# Mutating an antibody Fv against a Sphingobium NTF2 family protein

The surface covered by the starting antibody Fv was a stretch of strands and loops on a nuclear transport factor 2 family protein from Sphingobium. It was largely acidic, with a few basic and hydrophobic side chains. All structures and binding effects were predicted by computation, and none was measured.

Target: MSREESAVEAIRNLKGRYFRVIDTKCFDELHDMLTEDAYFDLDDIVDRGPDGSILAPAQLAELFPGNQPAVVRGRADMVAFITAALSPVISIHHGFTPEIEVEGDSAKAIWPMEDIFFERAPPHGRIRQAYGHYVDVYRREGGVWRIAGQSLSFLHQRWFGKEGQAK

Starting design: VH: QVQLVQSGAEVKKPGSSVKVSCKASGYTFTSYFMHWVRQAPGQGLEWIGWIIPRSGTTEYNEKFKGKATITADESTNTAYMELSSLRSEDTAVYYCARDYGYSALEYWGQGTLVTVSS VL: DIQMTQSPSTLSASVGDRVTITCRSSQSSPLRRVDNNLEWYQQKPGKAPKLLIYKAKRLLSGVPARFSGSGSGTEFTLTISSLQPDDFATYYCFQEYLFKYTFGQGTKVEVK

Here is the predicted structure of the unmutated complex.
């Protein structure tokens, strides 16, 4: 197996593990999956008002007042953000066949994705479904591939009313 | 407030070396890339390389491999760039700049003029 | 390494003109063609460059709305919708791919 083929396999496993970890709420495992300088760029998925301020999601509006870009920076802040965002919901994240380019100890990937959120309280009504892409960057550090950055964008999303009814 | 303060102008003879410093303040020095960029008189900008201060990991423009050495000292929040075997073509203003976390150089040092003359 | 070519190299314009600067990359791999890690910088004589736009089209806070960016992959455009006196300067594109970086050669915008 060539070095590139081994790297592609490791990156596919890493992203799959990331989705399992966040959806099963094993957030402590995220720390070792991220570089210290990792970022999560969410600026393409926020809803902004006429003054440029973030209207939704509320967590991002609190973290990025004014017209700041919604980019969570640093491993510790990324883990904290993901933990807070996903703890109150049942989340299901699916990644699909990626495009991956590897160069030495660096890589880029585009992951088609969907996510589905349900209320954590019974009867677990559907909240939202979204479809789009992760654009990820990776670095190999001490022989270990880690997520160095993620950028999320949606092509489409659907919101649901109480108990999974469409609005 | 983020600040990058560079060392003063240098005048050097061909064949010698120079080490330019960039002292950072107002952010967590180890968590961001530090870039070095040069501009020869009347010329455009050229990217030299970056360092991740915590790990010492570097990347260079191929043009500057073997010419430039980028280092960082966590204890003083200072990045360094050393140029070896100086030639007159190395006369330029050298800048440090902080990577915003995904290739945005929002904060720049004031520049250090290095003059190489016989 | 990536080569970035800006056009034009020099542009003569008057206040109020619409100004367009183009930046092209030599690399054309599949992921490169859809990449948008491209920035635009403004530089005035004797000063460090100033970031205007990142991620091809995101205006940095405090940058006037007359500046806009577009494009992806191998071709990117900076537009100034109505040139102001403060906008006479040299403009550079700067692209990242796989943690390697390249400046365009620059475009000087000067008074007609």
């Amino acid at each position: 197996m060539s070095r590139e083929e081994s790297a592609v396999e490791a990156i596919r496993n890493l992203k799959g593990r990331y989705f399992r970890v966040i959806d099963t709420k094993c957030f402590d495992e995220l720390h070792d999956m991220l570089t210290e300088d990792a970022y999560f760029d969410l600026d393409d998925i926020v809803d902004r008002g006429p003054d440029g301020s973030i209207l939704a999601p509320a967590q991002l509006a609190e973290l990025f007042p004014g017209n700041q870009p919604a980019v969570v920076r640093g491993r510790a802040d990324m883990v904290a953000f993901i933990t807070a965002a996903l703890s109150p919901v049942i989340s299901i994240h699916h990644g699909f066949t990626p495009e991956i380019e590897v160069e030495g100890d660096s890589a880029k990937a585009i992951w088609p994705m969907e996510d589905i959120f349900f209320e954590r309280a019974p009867p677990h009504g559907r909240i939202r479904q979204a479809y789009g892409h992760y654009v990820d960057v990776y670095r190999r550090e001490g022989g270990v591939w880690r997520i160095a950055g993620q950028s999320l964008s949606f092509l489409h999303q659907r919101w649901f009313g109480k108990e999974g009814q469409a609005k | 407030q983020v600040q990058l303060v560079q060392s003063g102008a240098e005048v050097k003879k061909p064949g010698s070396s120079v080490k330019v410093s960039c002292k950072a303040s107002g952010y967590t020095f180890t968590s961001y890339f530090m870039h070095w960029v040069r501009q020869a008189p009347g010329q455009g900008l050229e990217w030299i390389g970056w360092i991740i201060p915590r790990s010492g990991t570097t990347e260079y423009n191929e043009k500057f491999k073997g010419k430039a050495t980028i280092t960082a000292d966590e204890s003083t929040n200072t990045a360094y760039m050393e140029l070896s075997s100086l030639r007159s073509e190395d006369t330029a203003v050298y800048y440090c700049a902080r990577d915003y976390g995904y290739s945005a150089l929002e904060y720049w040092g004031q520049g250090t003029l290095v003059t190489v003359s016989s | 390494d990536i080569q970035m070519t800006q056009s034009p190299s020099t542009l003569s314009a008057s206040v109020g003109d619409r100004v367009t600067i183009t930046c092209r990359s030599s690399q054309s791999s599949p992921l490169r063609r859809v990449d948008n890690n491209l920035e635009w910088y403004q530089q005035k004589p004797g000063k460090a460059p100033k970031l205007l736009i990142y991620k091809a089209k995101r205006l940095l806070s405090g940058v006037p709305a007359r500046f806009s960016g577009s494009g992806s992959g191998t071709e990117f455009t900076l537009t100034i919708s109505s040139l102001q006196p403060d906008d006479f300067a040299t403009y550079y594109c700067f692209q990242e791919y796989l943690f390697k970086y390249t400046f365009g050669q620059g475009t000087k915008v000067e008074v007609k």

Residues are numbered sequentially along each chain, not by an antibody scheme. Binder residues are labelled heavy or light. Each step mutated the template, the best design up to that point.

## Step 1: heavy S31L + heavy G101K + light F99Y

Predicted binding under this combination was severely impaired. Light Phe99 had rested against target Ser106, Val137 and Arg139, while the two heavy residues only grazed the surface. The variant could not be placed reliably, and no single mutation could be blamed.

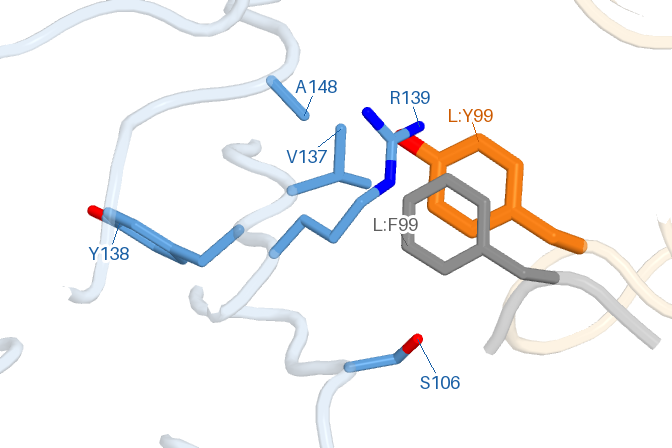
Light F99Y near target Ser106, Val137 and Arg139, with the old side chain gray, the new one orange and target residues blue. Each close-up shows one of several predicted models, with close polar atoms joined by dashes; the text counts only contacts that most of the models share.

## Step 2: light D35W

The computed result for light D35W was a large loss relative to the template. Light Asp35 had formed a salt bridge with target Lys108. The variant's pose was uncertain, but a bulky indole plausibly did not fit this polar spot.

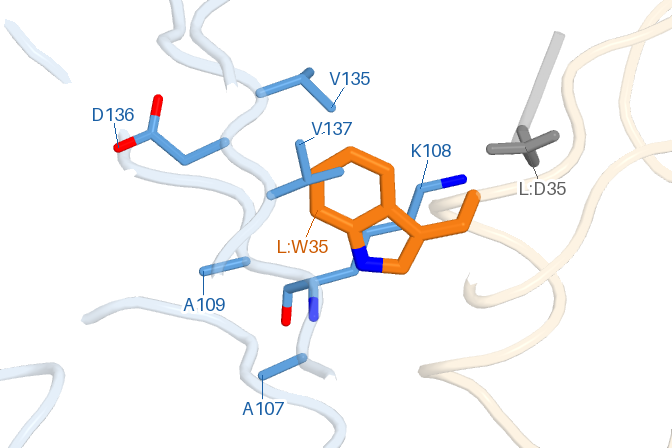
Light D35W laid onto the earlier pose, near target Ala107, Lys108 and Val137.

## Step 3: heavy G101L + light L31S + light R32T

These mutations greatly weakened the predicted interaction. Light Leu31 had lain across target Glu99, Ile100, Glu101, Lys108 and Ile110, whereas neither light Ser31 nor light Thr32 kept a stable contact. Heavy Leu101 reached target Tyr39 and Val71, but the pose shifted and light Ser29 lost its hydrogen bond to target Glu101. Removing the well-seated leucine was a likely contributor, though it was not tested alone.

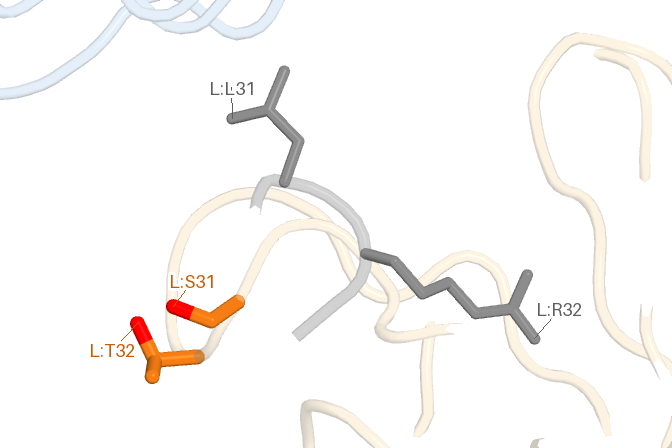
Light L31S + R32T, with the old binder laid onto the new pose and no target residue close enough to draw.

## Step 4: light Y97F + light F99Y

This variant was modelled as a much weaker binder. Y97F removed the hydroxyl from a residue that had hydrogen-bonded to target Glu101, while F99Y added one beside target Val137. No dependable pose emerged to show which mattered.

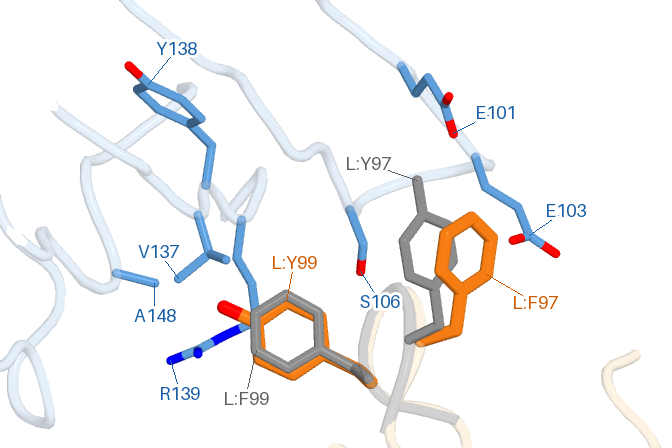
Light Y97F + F99Y laid onto the earlier pose, near target Glu101, Val137 and Arg139.

## Step 5: heavy Y102P + light D35N

This pair was predicted to enhance affinity and became the template. Heavy Pro102 kept the tyrosine's contact with target Tyr39 but not Val71, and may have stiffened CDR-H3. Light Asn35 replaced the salt bridge to target Lys108 with a hydrogen bond, suggesting that a charge there was dispensable. Light Lys55 also gained a hydrogen bond to target Ser151. The two contributions could not be separated.

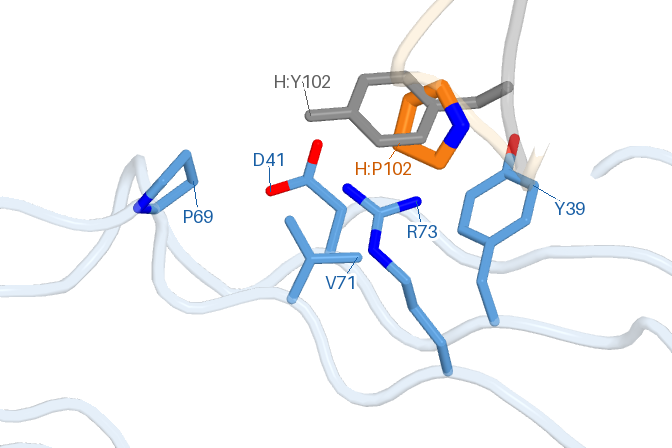
Heavy Y102P near target Tyr39, Val71 and Arg73.

## Step 6: heavy I52Y

For predicted binding, heavy I52Y was beneficial, and it was carried forward. The isoleucine had only brushed target Arg139, whereas the longer tyrosine settled against target Asp37. Heavy Asp99 gained a salt bridge to target Arg73 and heavy Ser55 met target Glu36, although heavy Arg54 lost its bridge to Glu36. The ring seemed to fill space at this acidic loop.

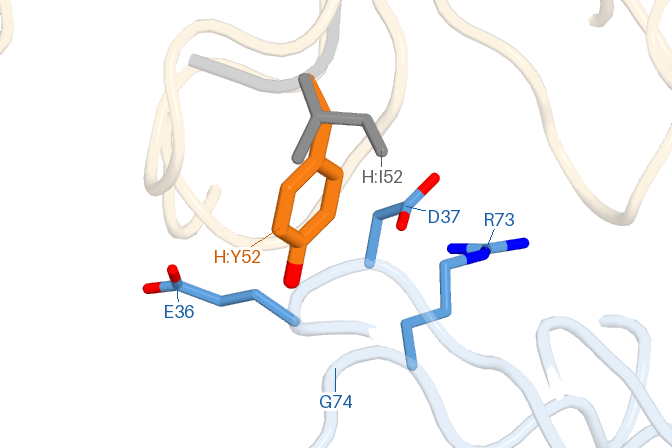
Heavy I52Y near target Glu36, Asp37 and Arg73, with the old binder laid onto the new pose.

## Step 7: light F99W

Modelled binding under light F99W was impaired. Phenylalanine had touched target Tyr39, Val137 and Ala148; tryptophan gave up Tyr39 and added Ser106, Tyr138 and Arg139. Elsewhere, light Lys55 lost its salt bridge to target Asp44 while light Arg58 gained one to Asp41. The larger ring may have nudged its neighbors out of their better arrangement.

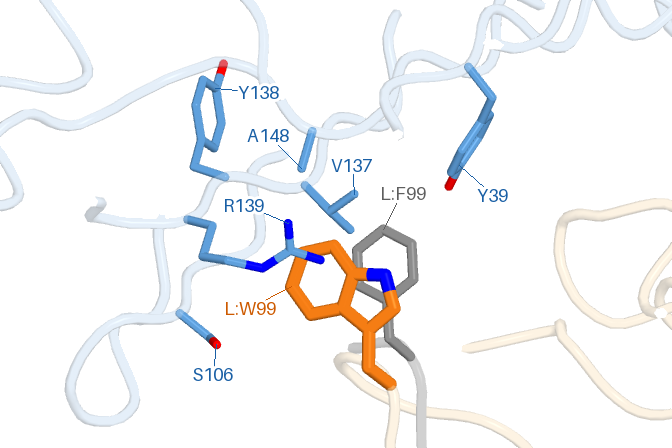
Light F99W among target Tyr39, Val137, Arg139 and Ala148.

## Step 8: light R32K + light Y97H + light F99Y

The prediction for this variant was a steep loss against the template. Three working contacts were altered together: light Arg32's salt bridge to target Glu103, light Tyr97's hydrogen bond to target Glu101, and light Phe99's hydrophobic seat. The replacements were chemically similar, yet the complex could not be modelled with confidence.

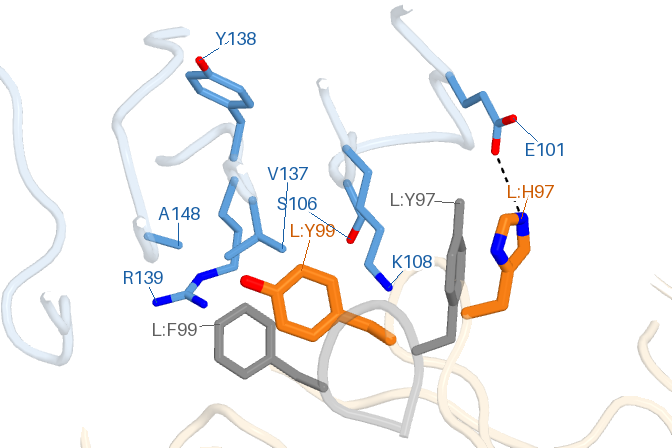
Light Y97H + F99Y near target Glu101, Lys108 and Val137.

## Step 9: heavy S31W + light N37D

Together these sharply weakened the computed interaction. Both original residues had been marginal to the interface. Heavy Trp31 now leaned on target Gly74, and light Asp37 formed a salt bridge with target Lys108. However, target Arg73 lost both heavy Tyr32 and heavy Asp99, and light Tyr54 lost a hydrogen bond to target Asp43. The new contacts apparently cost more than they returned.

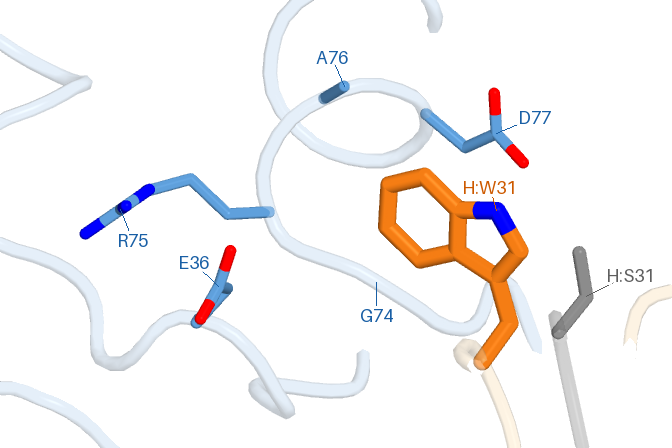
Heavy S31W near target Glu36, Gly74 and Asp77.

## Step 10: heavy S31K

The heavy S31K variant was modelled as a stronger binder and became the template. Serine had scarcely reached target Arg73, while lysine extended to a salt bridge with target Asp77 on a helix. That charge pairing seemed to outweigh the loss of hydrogen bonds from light Tyr54 and Arg58 to target Asp43.

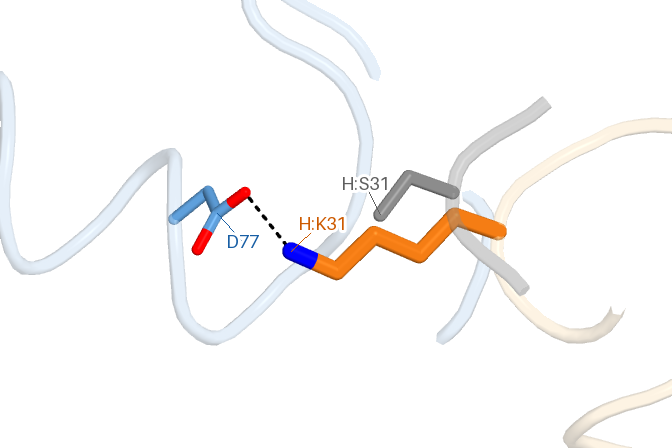
Heavy S31K beside target Asp77.

## Step 11: heavy F33H + light R58Y

This pair was about neutral for predicted affinity and was not kept. Heavy His33 retained the ring contact with target Asp37 and added a hydrogen bond. Light Tyr58 traded salt bridges with target Asp43 and Asp44 for a hydrogen bond to Asp44. A gain and a loss may have cancelled.

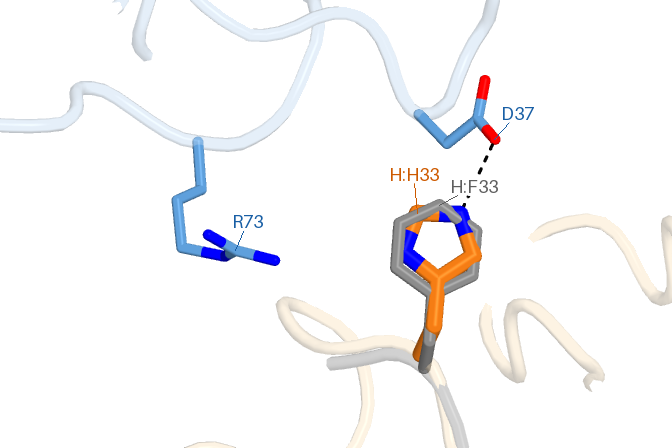
Heavy F33H near target Asp37 and Arg73.

## Step 12: light P30N

For computed binding, light P30N was inconsequential, and the template stood. Proline had skimmed target Glu101, and asparagine made a backbone hydrogen bond to it. That glutamate already had several partners, so another perhaps added little.

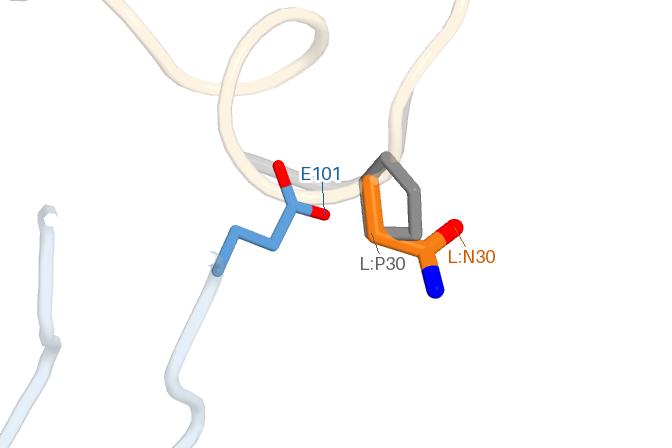
Light P30N beside target Glu101.

## Step 13: light R32T

Predicted binding under light R32T was impaired. Arginine had formed a salt bridge with target Glu103, while the short, neutral threonine held no lasting contact. A new contact between light Val34 and target Ile110 apparently did not compensate. This mutation may therefore also have contributed in step 3.

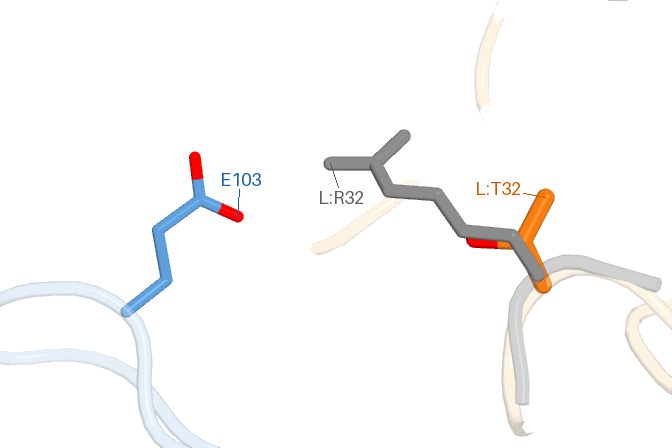
Light R32T near target Glu103.

## Step 14: heavy Y100M + light S61T

The modelled result was near parity with the template, which was retained. Heavy Met100 lay against target Pro69 as tyrosine had, suggesting that this contact did not require a ring. Light Thr61 turned a glancing contact with target Asn67 into a hydrogen bond, and heavy Tyr52 reached target Arg73, without evident net benefit.

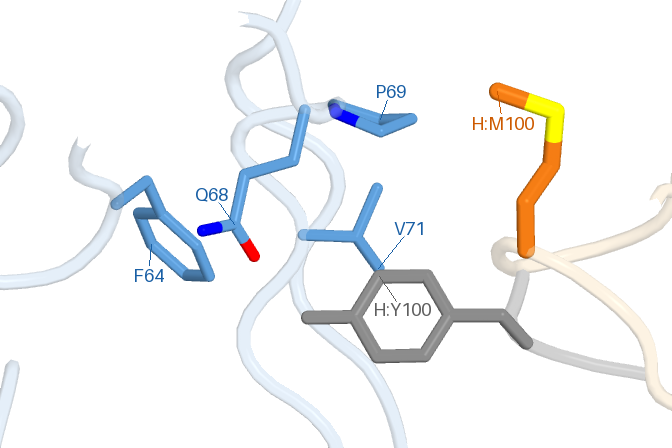
Heavy Y100M near target Gln68, Pro69 and Val71.

## Step 15: heavy Y52L

Heavy Y52L weakened the predicted interaction. Tyrosine had covered target Glu36 and Asp37, while leucine reached only Asp37. Heavy Ser55 also left Glu36, and a restored salt bridge from heavy Arg54 did not make up the difference. With step 6, this suggested that the loop preferred a broad ring with a polar tip to a branched aliphatic group.

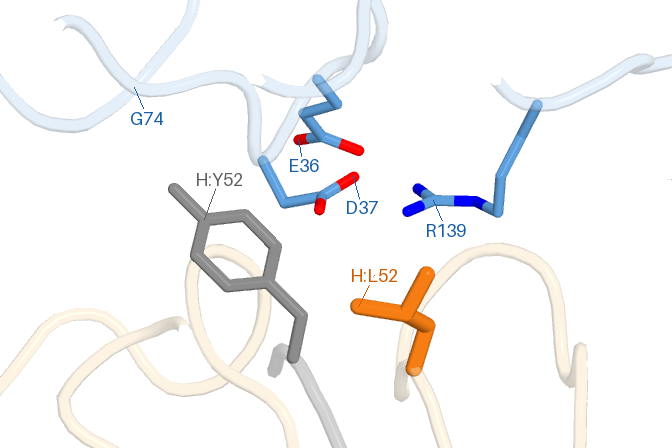
Heavy Y52L near target Glu36 and Asp37.

## Step 16: light Y97K + light F99Y

This variant was computed to be a far weaker binder. Light Lys97 gave up tyrosine's contacts with target Glu101 and Lys108 for a salt bridge to target Glu103, while light Arg32 lost its own bridge there, perhaps through competition. Light Tyr99 no longer touched target Arg139, and light Leu31 lost part of its hold. Every variant containing F99Y had fared badly, but always alongside other mutations.

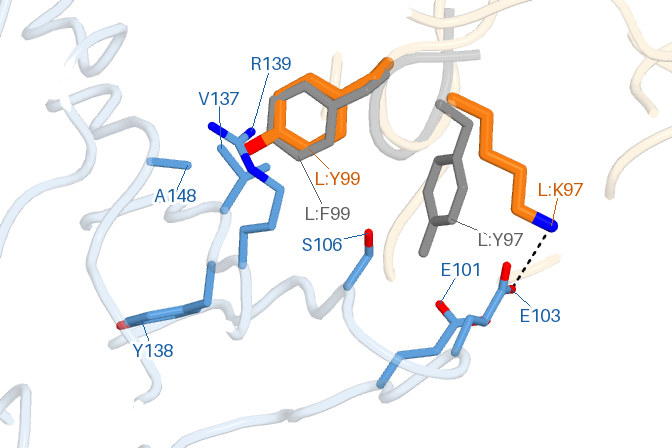
Light Y97K + F99Y near target Glu101, Glu103 and Val137.

## Step 17: heavy G101S + light Y97W + light Y101G

This combination was predicted to enhance affinity and became the template. Light Trp97 stayed against target Lys108 and hydrogen-bonded to Glu103 instead of Glu101, plausibly because indole offers both a broad face and a donor. Heavy Ser101 lost glycine's backbone hydrogen bond to target Arg73, and light Asn35 lost its bond to target Lys108. Light position 101 had no stable target contact in either form. The contacts did not clearly explain the gain or single out one mutation.

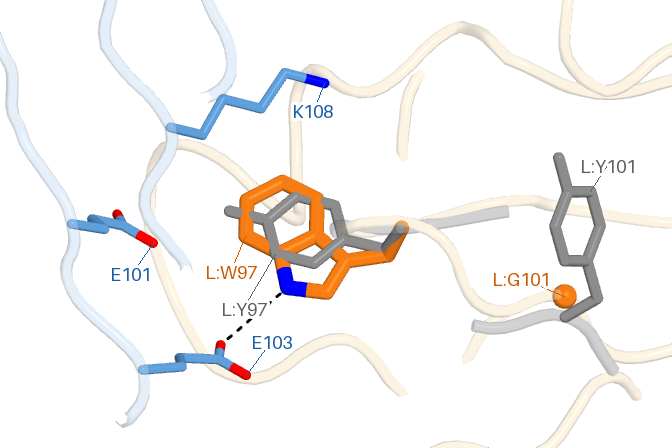
Light Y97W + Y101G, with target Glu101, Glu103 and Lys108 drawn.

## The resulting design

The step 17 variant was the best overall, with a confidently modelled interface and far better predicted binding than the start. It carried heavy S31K + I52Y + G101S + Y102P and light D35N + Y97W + Y101G.

Final design: VH: QVQLVQSGAEVKKPGSSVKVSCKASGYTFTKYFMHWVRQAPGQGLEWIGWIYPRSGTTEYNEKFKGKATITADESTNTAYMELSSLRSEDTAVYYCARDYSPSALEYWGQGTLVTVSS VL: DIQMTQSPSTLSASVGDRVTITCRSSQSSPLRRVNNNLEWYQQKPGKAPKLLIYKAKRLLSGVPARFSGSGSGTEFTLTISSLQPDDFATYYCFQEWLFKGTFGQGTKVEVK

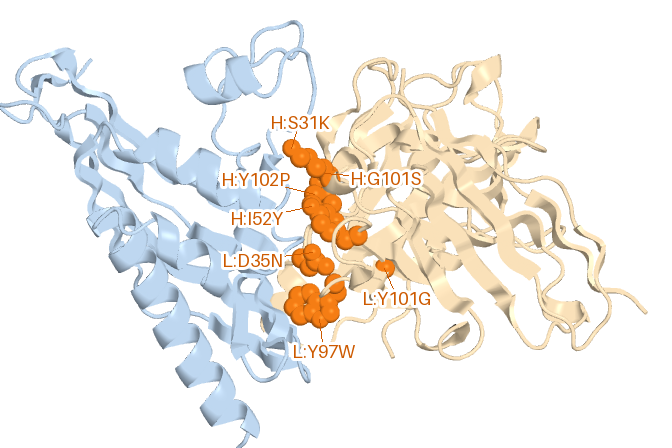
The whole final complex, with the target pale blue, the binder pale orange and side chains differing from the start as orange spheres.

## What the target wanted

The predictions favored long, positive side chains facing the target's acids: heavy Lys31 at Asp77 and light Arg32 at Glu103, each supported by a single mutation. Light Lys55 and Arg58 also paired with target Asp41, Asp43 and Asp44, while heavy Asp99 met target Arg73.

Rings were favored at heavy 52, where tyrosine covered target Asp37, and at light 99, where phenylalanine sat on target Val137 and Ala148. Combined mutations gave less direct support for leucine at light 31 across the target's Glu99 to Ile110 strands, a large aromatic donor at light 97, proline at heavy 102 and a small polar residue at light 35.

The predictions argued against tryptophan at light 35 or 99, shortening light Arg32, and aliphatic residues at heavy 52. Tyrosine at light 99 remained suspect. Extra hydrogen bonds or salt bridges were not reliably rewarded, especially when established contacts were lost along the way.